Student: The site on this target, a DUF6778 family protein from Paracoccaceae, features a tryptophan in a loop rich in aromatics. The binder is a 77-residue helical minibinder.

Target: MKGIKSLAFGAMLVLISACSDAPFGFVHLPAAENQIRVDKGAETQPAYDIRGAEVSVPRALSVSEENQIYPWADIVWRGDPPGDRYDQVAAIFQEAATELSDRMTAGAPVVMEIEVRGFHALTEKARYGYGGNYSISFDIALRDAASGAEVRPVERVNIVEPAAWGQQAADNEARGLTQKVMVTRLIVQAIERHLSRPLRPGA

Starting binder: SKEVEDLTDEELAELAERLEAIVEKFDEDNFEKFFHQVYQVFKSFGLSKDAAKKILKELFEAYGFDEKLLEMFFGDD

Here is the predicted structure of the unmutated complex.
Amino acid sequence: MKGIKSLAFGAMLVLISACSDAPFGFVHLPAAENQIRVDKGAETQPAYDIRGAEVSVPRALSVSEENQIYPWADIVWRGDPPGDRYDQVAAIFQEAATELSDRMTAGAPVVMEIEVRGFHALTEKARYGYGGNYSISFDIALRDAASGAEVRPVERVNIVEPAAWGQQAADNEARGLTQKVMVTRLIVQAIERHLSRPLRPGA
Amino acid sequence: SKEVEDLTDEELAELAERLEAIVEKFDEDNFEKFFHQVYQVFKSFGLSKDAAKKILKELFEAYGFDEKLLEMFFGDD
Repeated sequence: MKGIKSLAFGAMLVLISACSDAPFGFVHLPAAENQIRVDKGAETQPAYDIRGAEVSVPRALSVSEENQIYPWADIVWRGDPPGDRYDQVAAIFQEAATELSDRMTAGAPVVMEIEVRGFHALTEKARYGYGGNYSISFDIALRDAASGAEVRPVERVNIVEPAAWGQQAADNEARGLTQKVMVTRLIVQAIERHLSRPLRPGA
Repeated sequence: SKEVEDLTDEELAELAERLEAIVEKFDEDNFEKFFHQVYQVFKSFGLSKDAAKKILKELFEAYGFDEKLLEMFFGDD
């Protein structure tokens, strides 16, 4: 099913582009800016006292309110009543930051600087019909809480995790495990994991 | 945002390769993963929604995908 049609597509795309004679070649997917490495023998981990967060959700990010399986937008969040989705996403990150500040209390006193790049949760159509993933992307840096000096440079964190759907989603709702609870947990876990990685020299 | 004619020949070749790789790994049981990957590729090239829809239409025709997949991704206006 794959090889012959893929060659035809590549040739057709080139022909549609006027004055193109580019050969069909390899494609590299855009790499995540910050790839997570798992070290079996990690000996030393940085320690931080999280004092708070500055969360930015740029208004240049597109928002979709549509109940489609995968709306074409940077932000899809229907887990709150209708309202300003930028503020609602920011509130989720602030809640995660509050939880992190309660859990990470020893080490260098820092403030997290967070810029959201994308935030996709499931629509009702996806949640109860088709399934999907939570897809959350953000940049994070650490600043010294007193001076504002860089403690950890800007790094990209990407979350792509299967979401409960169908009967499992209904059962979870009955237990109070809403999409908001689940995405907040994922953000907390992703930030904890990210900040546990050793800081590279010279970064 | 960009239209198809705003891409260089090198960018078009890269785009075609990325989309083809995603299609080759297509899993009917995980449409959302496919749509996520496609969205990210088109976003990385800065292409307009209209340009992306045109390219996906050609892709779906080449691979024999049901046109309803386009409706699931772009909505039915």

Tutor: That is the target's Trp72, near its Tyr70 and Asp74. Every structure and binding verdict here is a prediction from a modelled interface, with nothing measured.

Student: The binder's Tyr39, on helix 2, packs against target Tyr70, Trp72 and Ala73 and hydrogen-bonds to Asp74. How does phenylalanine in place of Tyr39 stack up?

Tutor: Roughly level in predicted binding, so tyrosine stays. The ring keeps its packing but loses the hydrogen bonds, suggesting the hydroxyl is dispensable. Binder Lys43 gains a bond to target Arg117's backbone, perhaps compensating.

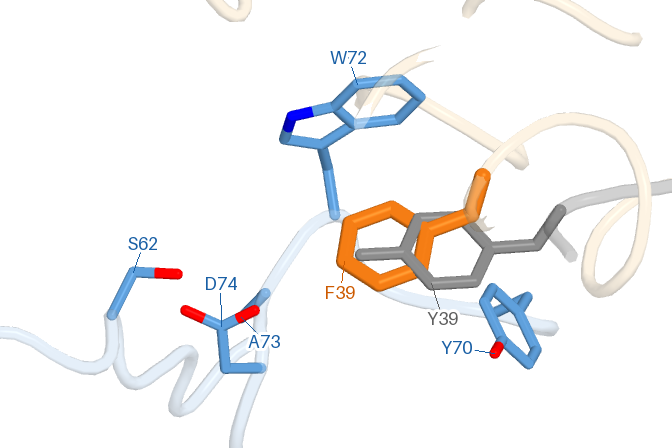
Phenylalanine in place of Tyr39 near target Trp72 and Asp74, with the old side chain gray, the new orange and target residues blue. The close-ups each come from a single predicted structure, whose polar contacts are dashed; a bond that most other predictions lack is treated as absent in the text.

Student: Should I expect a boost from arginine in place of Glu20, lysine in place of Glu24 and glutamate in place of Lys43? Only Lys43 has a steady contact, a salt bridge with target Asp74.

Tutor: No, expect a steep decline. No reliable binding arrangement emerges. Glutamate could repel Asp74, but three charges reverse together.

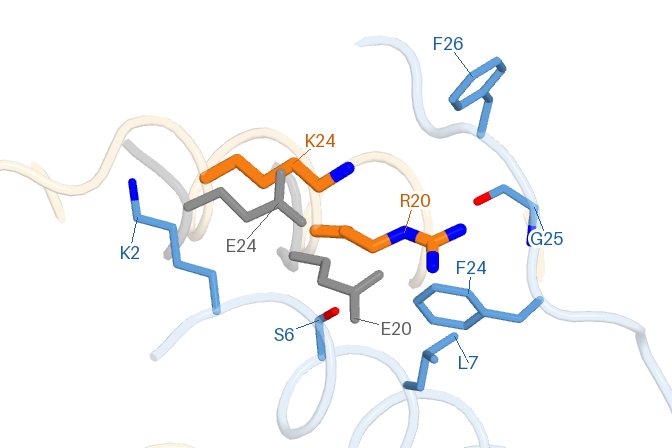
Arginine and lysine in place of Glu20 and Glu24, overlaid on the earlier pose near target Ser6 and Phe24.

Student: Suppose we have leucine in place of Ala13, which lacks steady contacts, and methionine in place of Phe73, which packs on target Tyr70 and Trp72. A poorer binder?

Tutor: No, a better one by prediction, and this becomes the parent sequence. Leu13 only grazes the target, while Met73 keeps the Trp72 contact. Binder Ala16 and Val38 now reach target Phe9 and Trp72 respectively, so flexible methionine may permit better seating.

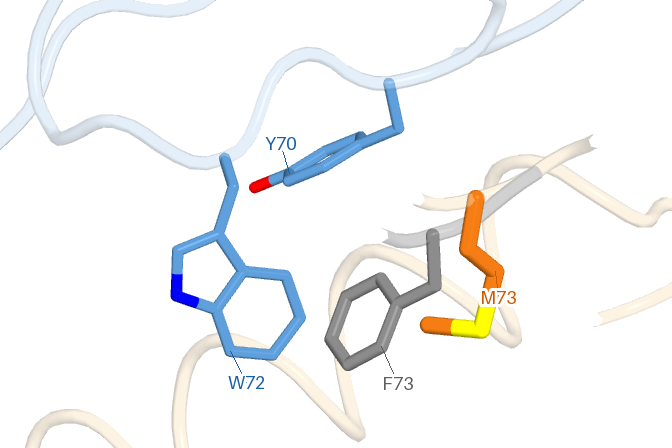
Methionine in place of Phe73 beside target Tyr70 and Trp72.

Student: How does a mutant with tyrosine in place of Lys43 and arginine in place of Gly64 compare? The lysine pairs with target Asp74; the loop glycine brushes target Lys5.

Tutor: Far behind in the model, with no dependable pose. Losing the salt bridge could hurt, as could putting arginine near a lysine.

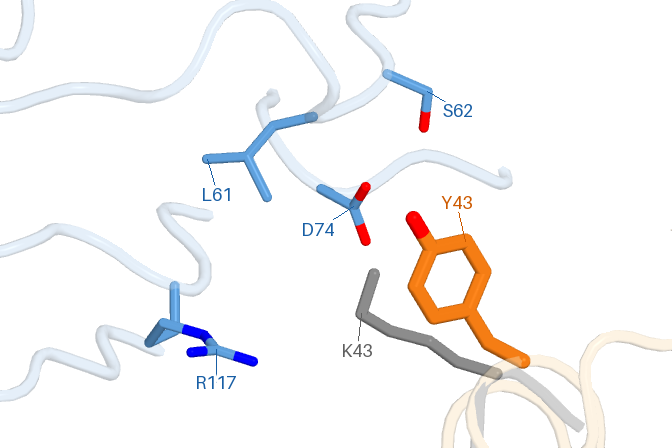
Tyrosine in place of Lys43, overlaid on the earlier pose near target Asp74 and Arg117.

Student: Would tyrosine in place of Arg18, tryptophan in place of Phe35 and histidine in place of Gly75 help? Arg18 has no steady partner, Phe35 packs on target Ile69 and Tyr70, and Gly75 skims target Gln68.

Tutor: No, expect much weaker binding. The placement is uncertain; tryptophan might crowd Tyr70, though nothing isolates it.

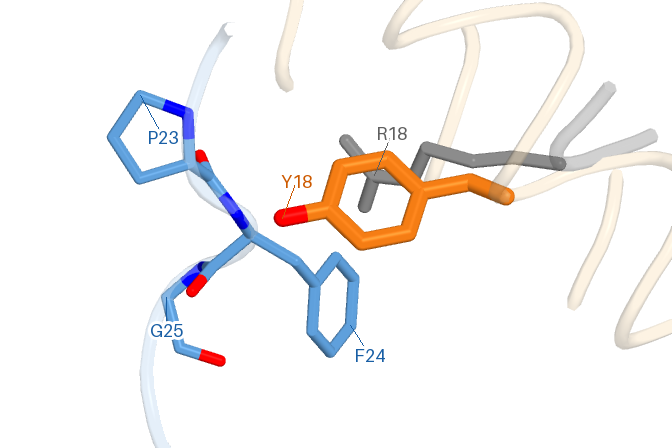
Tyrosine in place of Arg18, overlaid on the earlier pose near target Phe24.

Student: Glu20 now touches target Ser6 and Phe9. Glu32 contacts target Tyr70 and Gly132 and hydrogen-bonds to Asn133. Would glutamine in place of Glu20 and isoleucine in place of Glu32 weaken binding?

Tutor: No, it is predicted to be about as good, and the parent sequence stands. Gln20 meets target Ile16, and Ile32 lies against Ile69, Tyr70, Tyr130 and Gly132. Nonpolar packing may offset the lost hydrogen bonds.

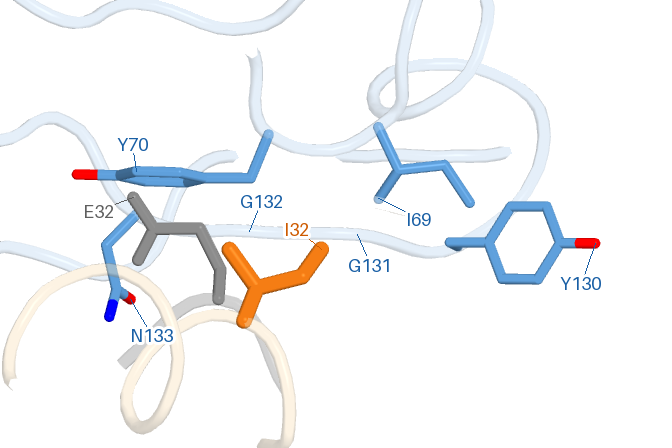
Isoleucine in place of Glu32 near target Tyr70 and Tyr130, with the old binder overlaid on the new pose.

Student: Where do asparagine in place of Lys43, tryptophan in place of Ala62 and tryptophan in place of Met73 leave us? Those residues respectively pair with target Asp74, graze Lys5 and Phe9, and pack on Trp72.

Tutor: Far behind, the model suggests, without a trustworthy pose. The salt bridge cannot survive, and either large ring might be hard to accommodate.

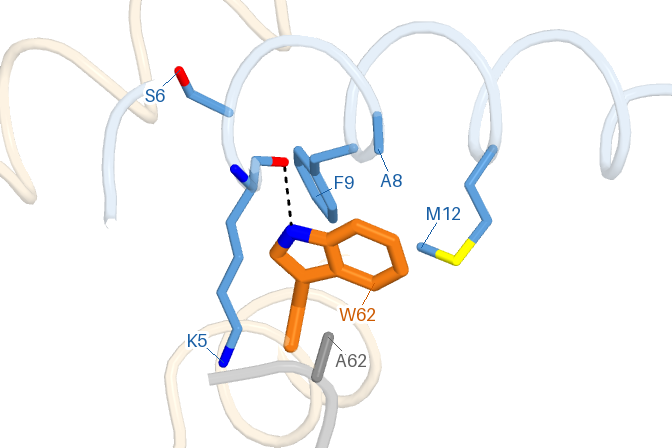
Tryptophan in place of Ala62 near target Lys5 and Phe9.

Student: Should leucine in place of Phe35 alone boost binding? The phenylalanine rests on target Ile69 and Tyr70.

Tutor: No, expect a decline. Leucine keeps Tyr70 but loses Ile69, so in this sequence it may fill the space less well.

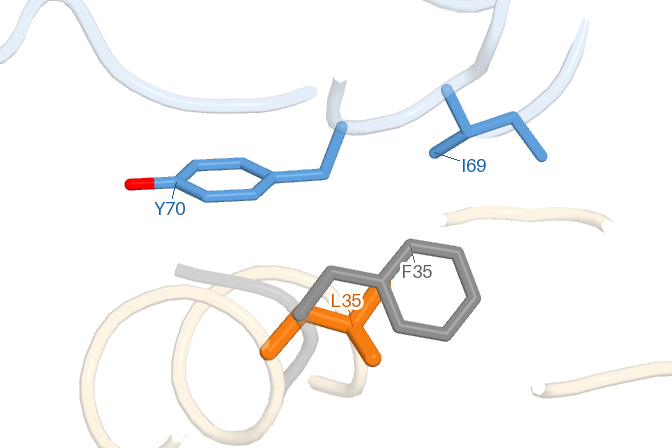
Leucine in place of Phe35 beside target Ile69 and Tyr70.

Student: Lys49, on helix 3, lies against target Trp72. Does arginine in place of Lys49 make a poorer binder?

Tutor: No, a better one in the prediction, and we carry it forward. It still packs on Trp72 in a shifted pose. Arginine's flat, charged end plausibly suits the indole ring better.

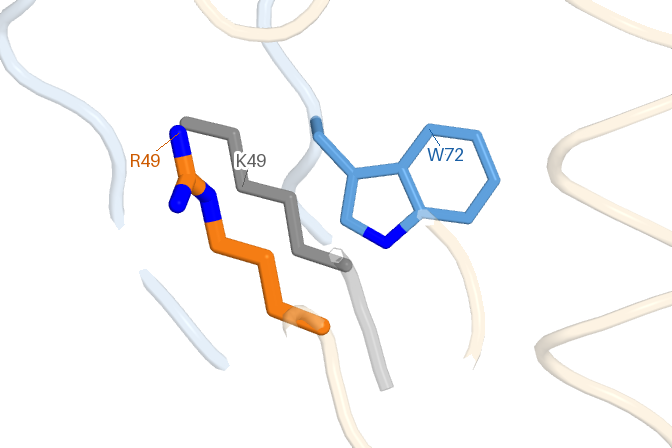
Arginine in place of Lys49 beside target Trp72.

Student: How about lysine in place of Leu13, valine in place of His36 and valine in place of Gly75? Leu13 has no steady contact, His36 packs and hydrogen-bonds with target Tyr70, and Gly75 brushes target Glu66 and Gln68.

Tutor: Predicted to fall far behind, with no convincing placement. Valine cannot supply histidine's hydrogen bond, which is one possible cause.

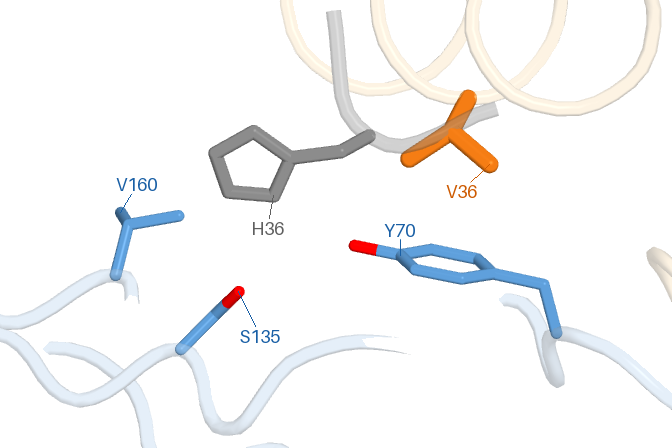
Valine in place of His36, overlaid on the earlier pose near target Tyr70 and Ser135.

Student: Neither Val4 nor Leu59 steadily touches the target. Should I expect gains from glutamine in place of Val4 and lysine in place of Leu59?

Tutor: No, expect a large loss. The binder docks differently, with Gln4 hydrogen-bonding to target Trp72 and Lys59 to His120 and Ala73's backbone. Perhaps Leu59 supports the helical core and a charge there unsettles it.

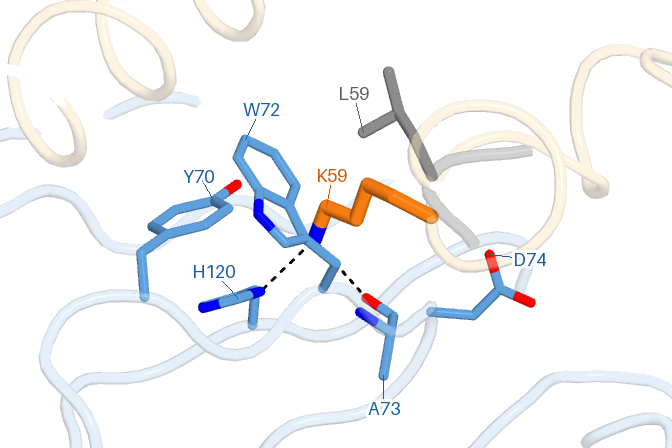
Lysine in place of Leu59 near target Trp72 and His120, with the old binder overlaid on the new pose.

Student: Consider arginine in place of His36, lysine in place of Glu58 and leucine in place of Gly75. His36 bonds to target Tyr70, Glu58 touches Ser6 and Phe9, and Gly75 skims Glu66 and Gln68. Does binding suffer?

Tutor: Yes, severely in the model, which finds no credible pose. Again His36 and Gly75 change together, so their roles remain tangled.

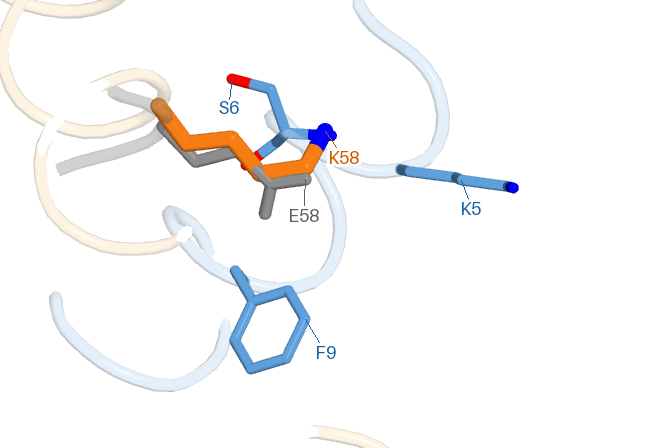
Lysine in place of Glu58, overlaid on the earlier pose near target Lys5, Ser6 and Phe9.

Student: Leu13 still has no steady partner. How does restoring alanine in place of Leu13 compare?

Tutor: Roughly level by prediction; leucine stays. Alanine makes no steady contact either, hinting that the earlier gain owed more to Met73.

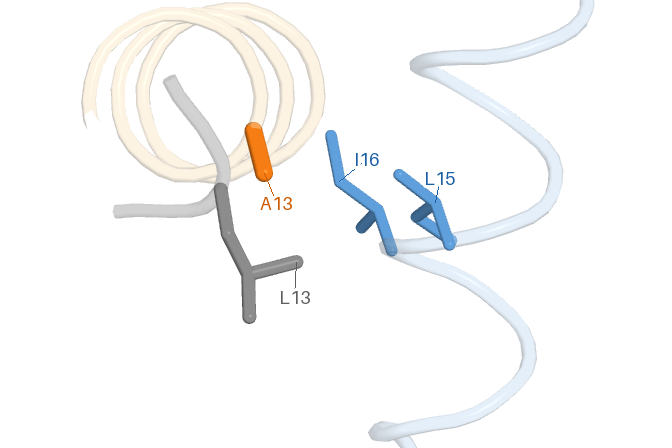
Alanine in place of Leu13 near target Leu15 and Ile16.

Student: Will lysine in place of Phe31 and threonine in place of Glu32 boost binding? Phe31 packs on target Tyr130; Glu32 contacts Tyr70 and Gly132 and hydrogen-bonds to Asn133.

Tutor: Yes, a boost is predicted, giving a new parent sequence. Lys31 both packs and hydrogen-bonds with Tyr130, while Thr32 retains Gly132 and the Asn133 bond. Binder Met73 also reaches Tyr70. This edge may suit side chains combining packing with polarity.

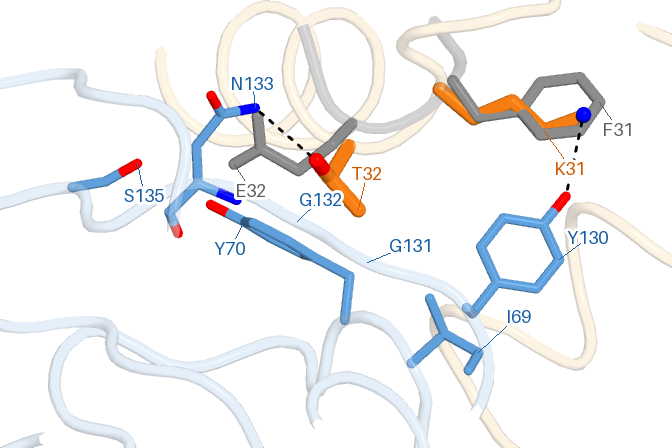
Lysine and threonine in place of Phe31 and Glu32 near target Tyr130 and Asn133.

Student: Phe35 and His36 both pack on target Tyr70, with His36 also bonding to it and touching Ser135. Would leucine in place of Phe35 and asparagine in place of His36 bind more poorly?

Tutor: Yes, the model says so. Both still meet Tyr70, and the hydrogen bond survives, but the Ser135 contact goes, and binder Val38 and Leu56 leave Trp72. The smaller pair may pack less completely.

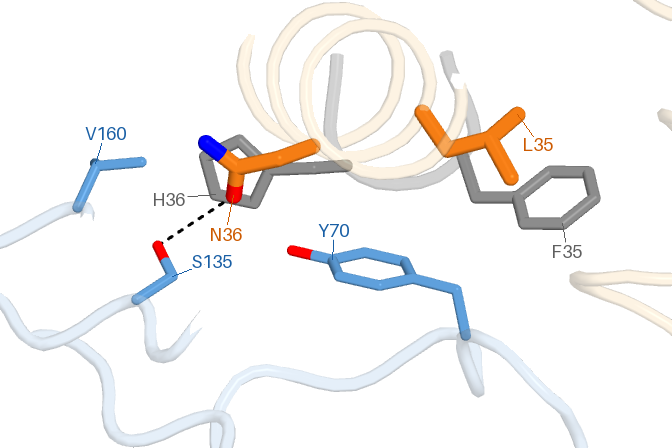
Leucine and asparagine in place of Phe35 and His36 near target Tyr70 and Ser135.

Student: How do leucine in place of Lys33, leucine in place of Phe35 and glycine in place of Ala52 stack up? Lys33 grazes target Asn133, Phe35 packs on Tyr70, and Ala52 on Trp72.

Tutor: Ahead in predicted binding, and all three are kept. Leu33 brushes Asn133 and Val160, Leu35 holds Tyr70, and Gly52 scarcely meets Trp72. Lys31 loses its hydrogen bond, and Val38 and Leu56 leave Trp72 here too, so contacts don't explain the gain. Leu35's effect probably depends on its companions.

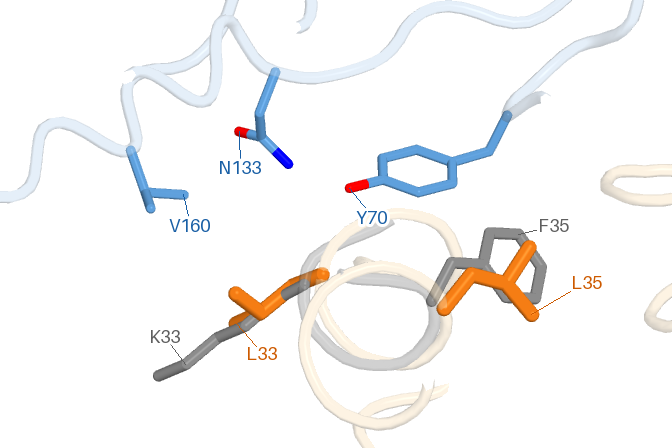
Leucines in place of Lys33 and Phe35 near target Tyr70 and Asn133, with the old binder overlaid on the new pose.

Student: Leu35 sits on target Tyr70, and Glu58 now on Ile16. Should tyrosine in place of Leu35 and glutamine in place of Glu58 help?

Tutor: No, expect a decline. Tyr35 keeps Tyr70 and Gln58 adds target Met12, while binder Thr32 loses Tyr130. The contacts offer no clear cause.

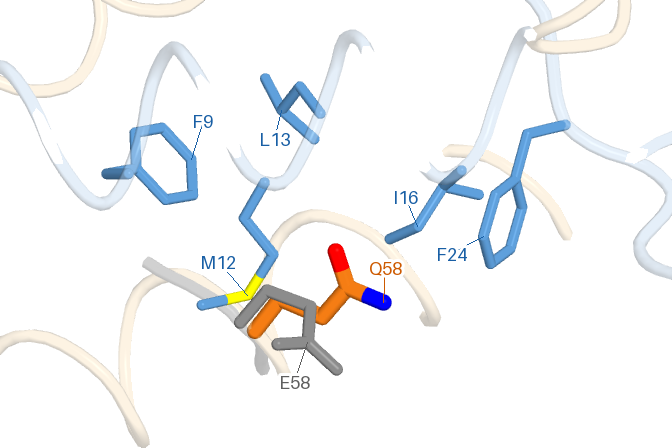
Glutamine in place of Glu58 near target Met12 and Ile16.

Student: Which design comes out best overall?

Tutor: The one carrying Leu13, Lys31, Thr32, Leu33, Leu35, Arg49, Gly52 and Met73, with a confident modelled interface and far better predicted binding than the start.

Final binder: SKEVEDLTDEELLELAERLEAIVEKFDEDNKTLFLHQVYQVFKSFGLSRDAGKKILKELFEAYGFDEKLLEMMFGDD

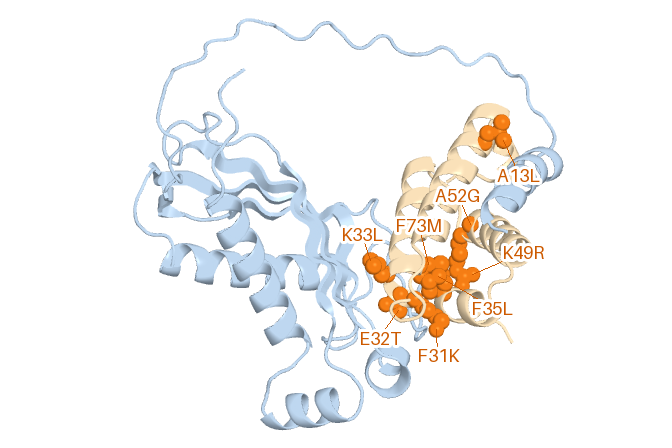
The final complex, target pale blue and binder pale orange, with side chains differing from the start as orange spheres.

Student: So what does this target want?

Tutor: The predictions favor surrounding its Trp72 with the binder's aromatic residues at 39, 42 and 74, methionine at 73, and arginine at 49, which in the final model also forms a salt bridge with target Glu66. Target Tyr70 suits His36 and a hydrophobic residue at 35, leucine or phenylalanine depending on context. Binder Lys43 complements target Asp74, while Lys31 and Thr32 fit the edge around target Tyr130 and Asn133. Binder Ala16, Leu19, Leu59 and Ala62 cover target Phe9 with nonpolar side chains.

The predictions argue against replacing the binder's Lys43, His36 or Gly75, putting charge at 59, or adding tryptophan at 35, 62 or 73. Each warning comes from combined substitutions, so the individual culprits remain uncertain.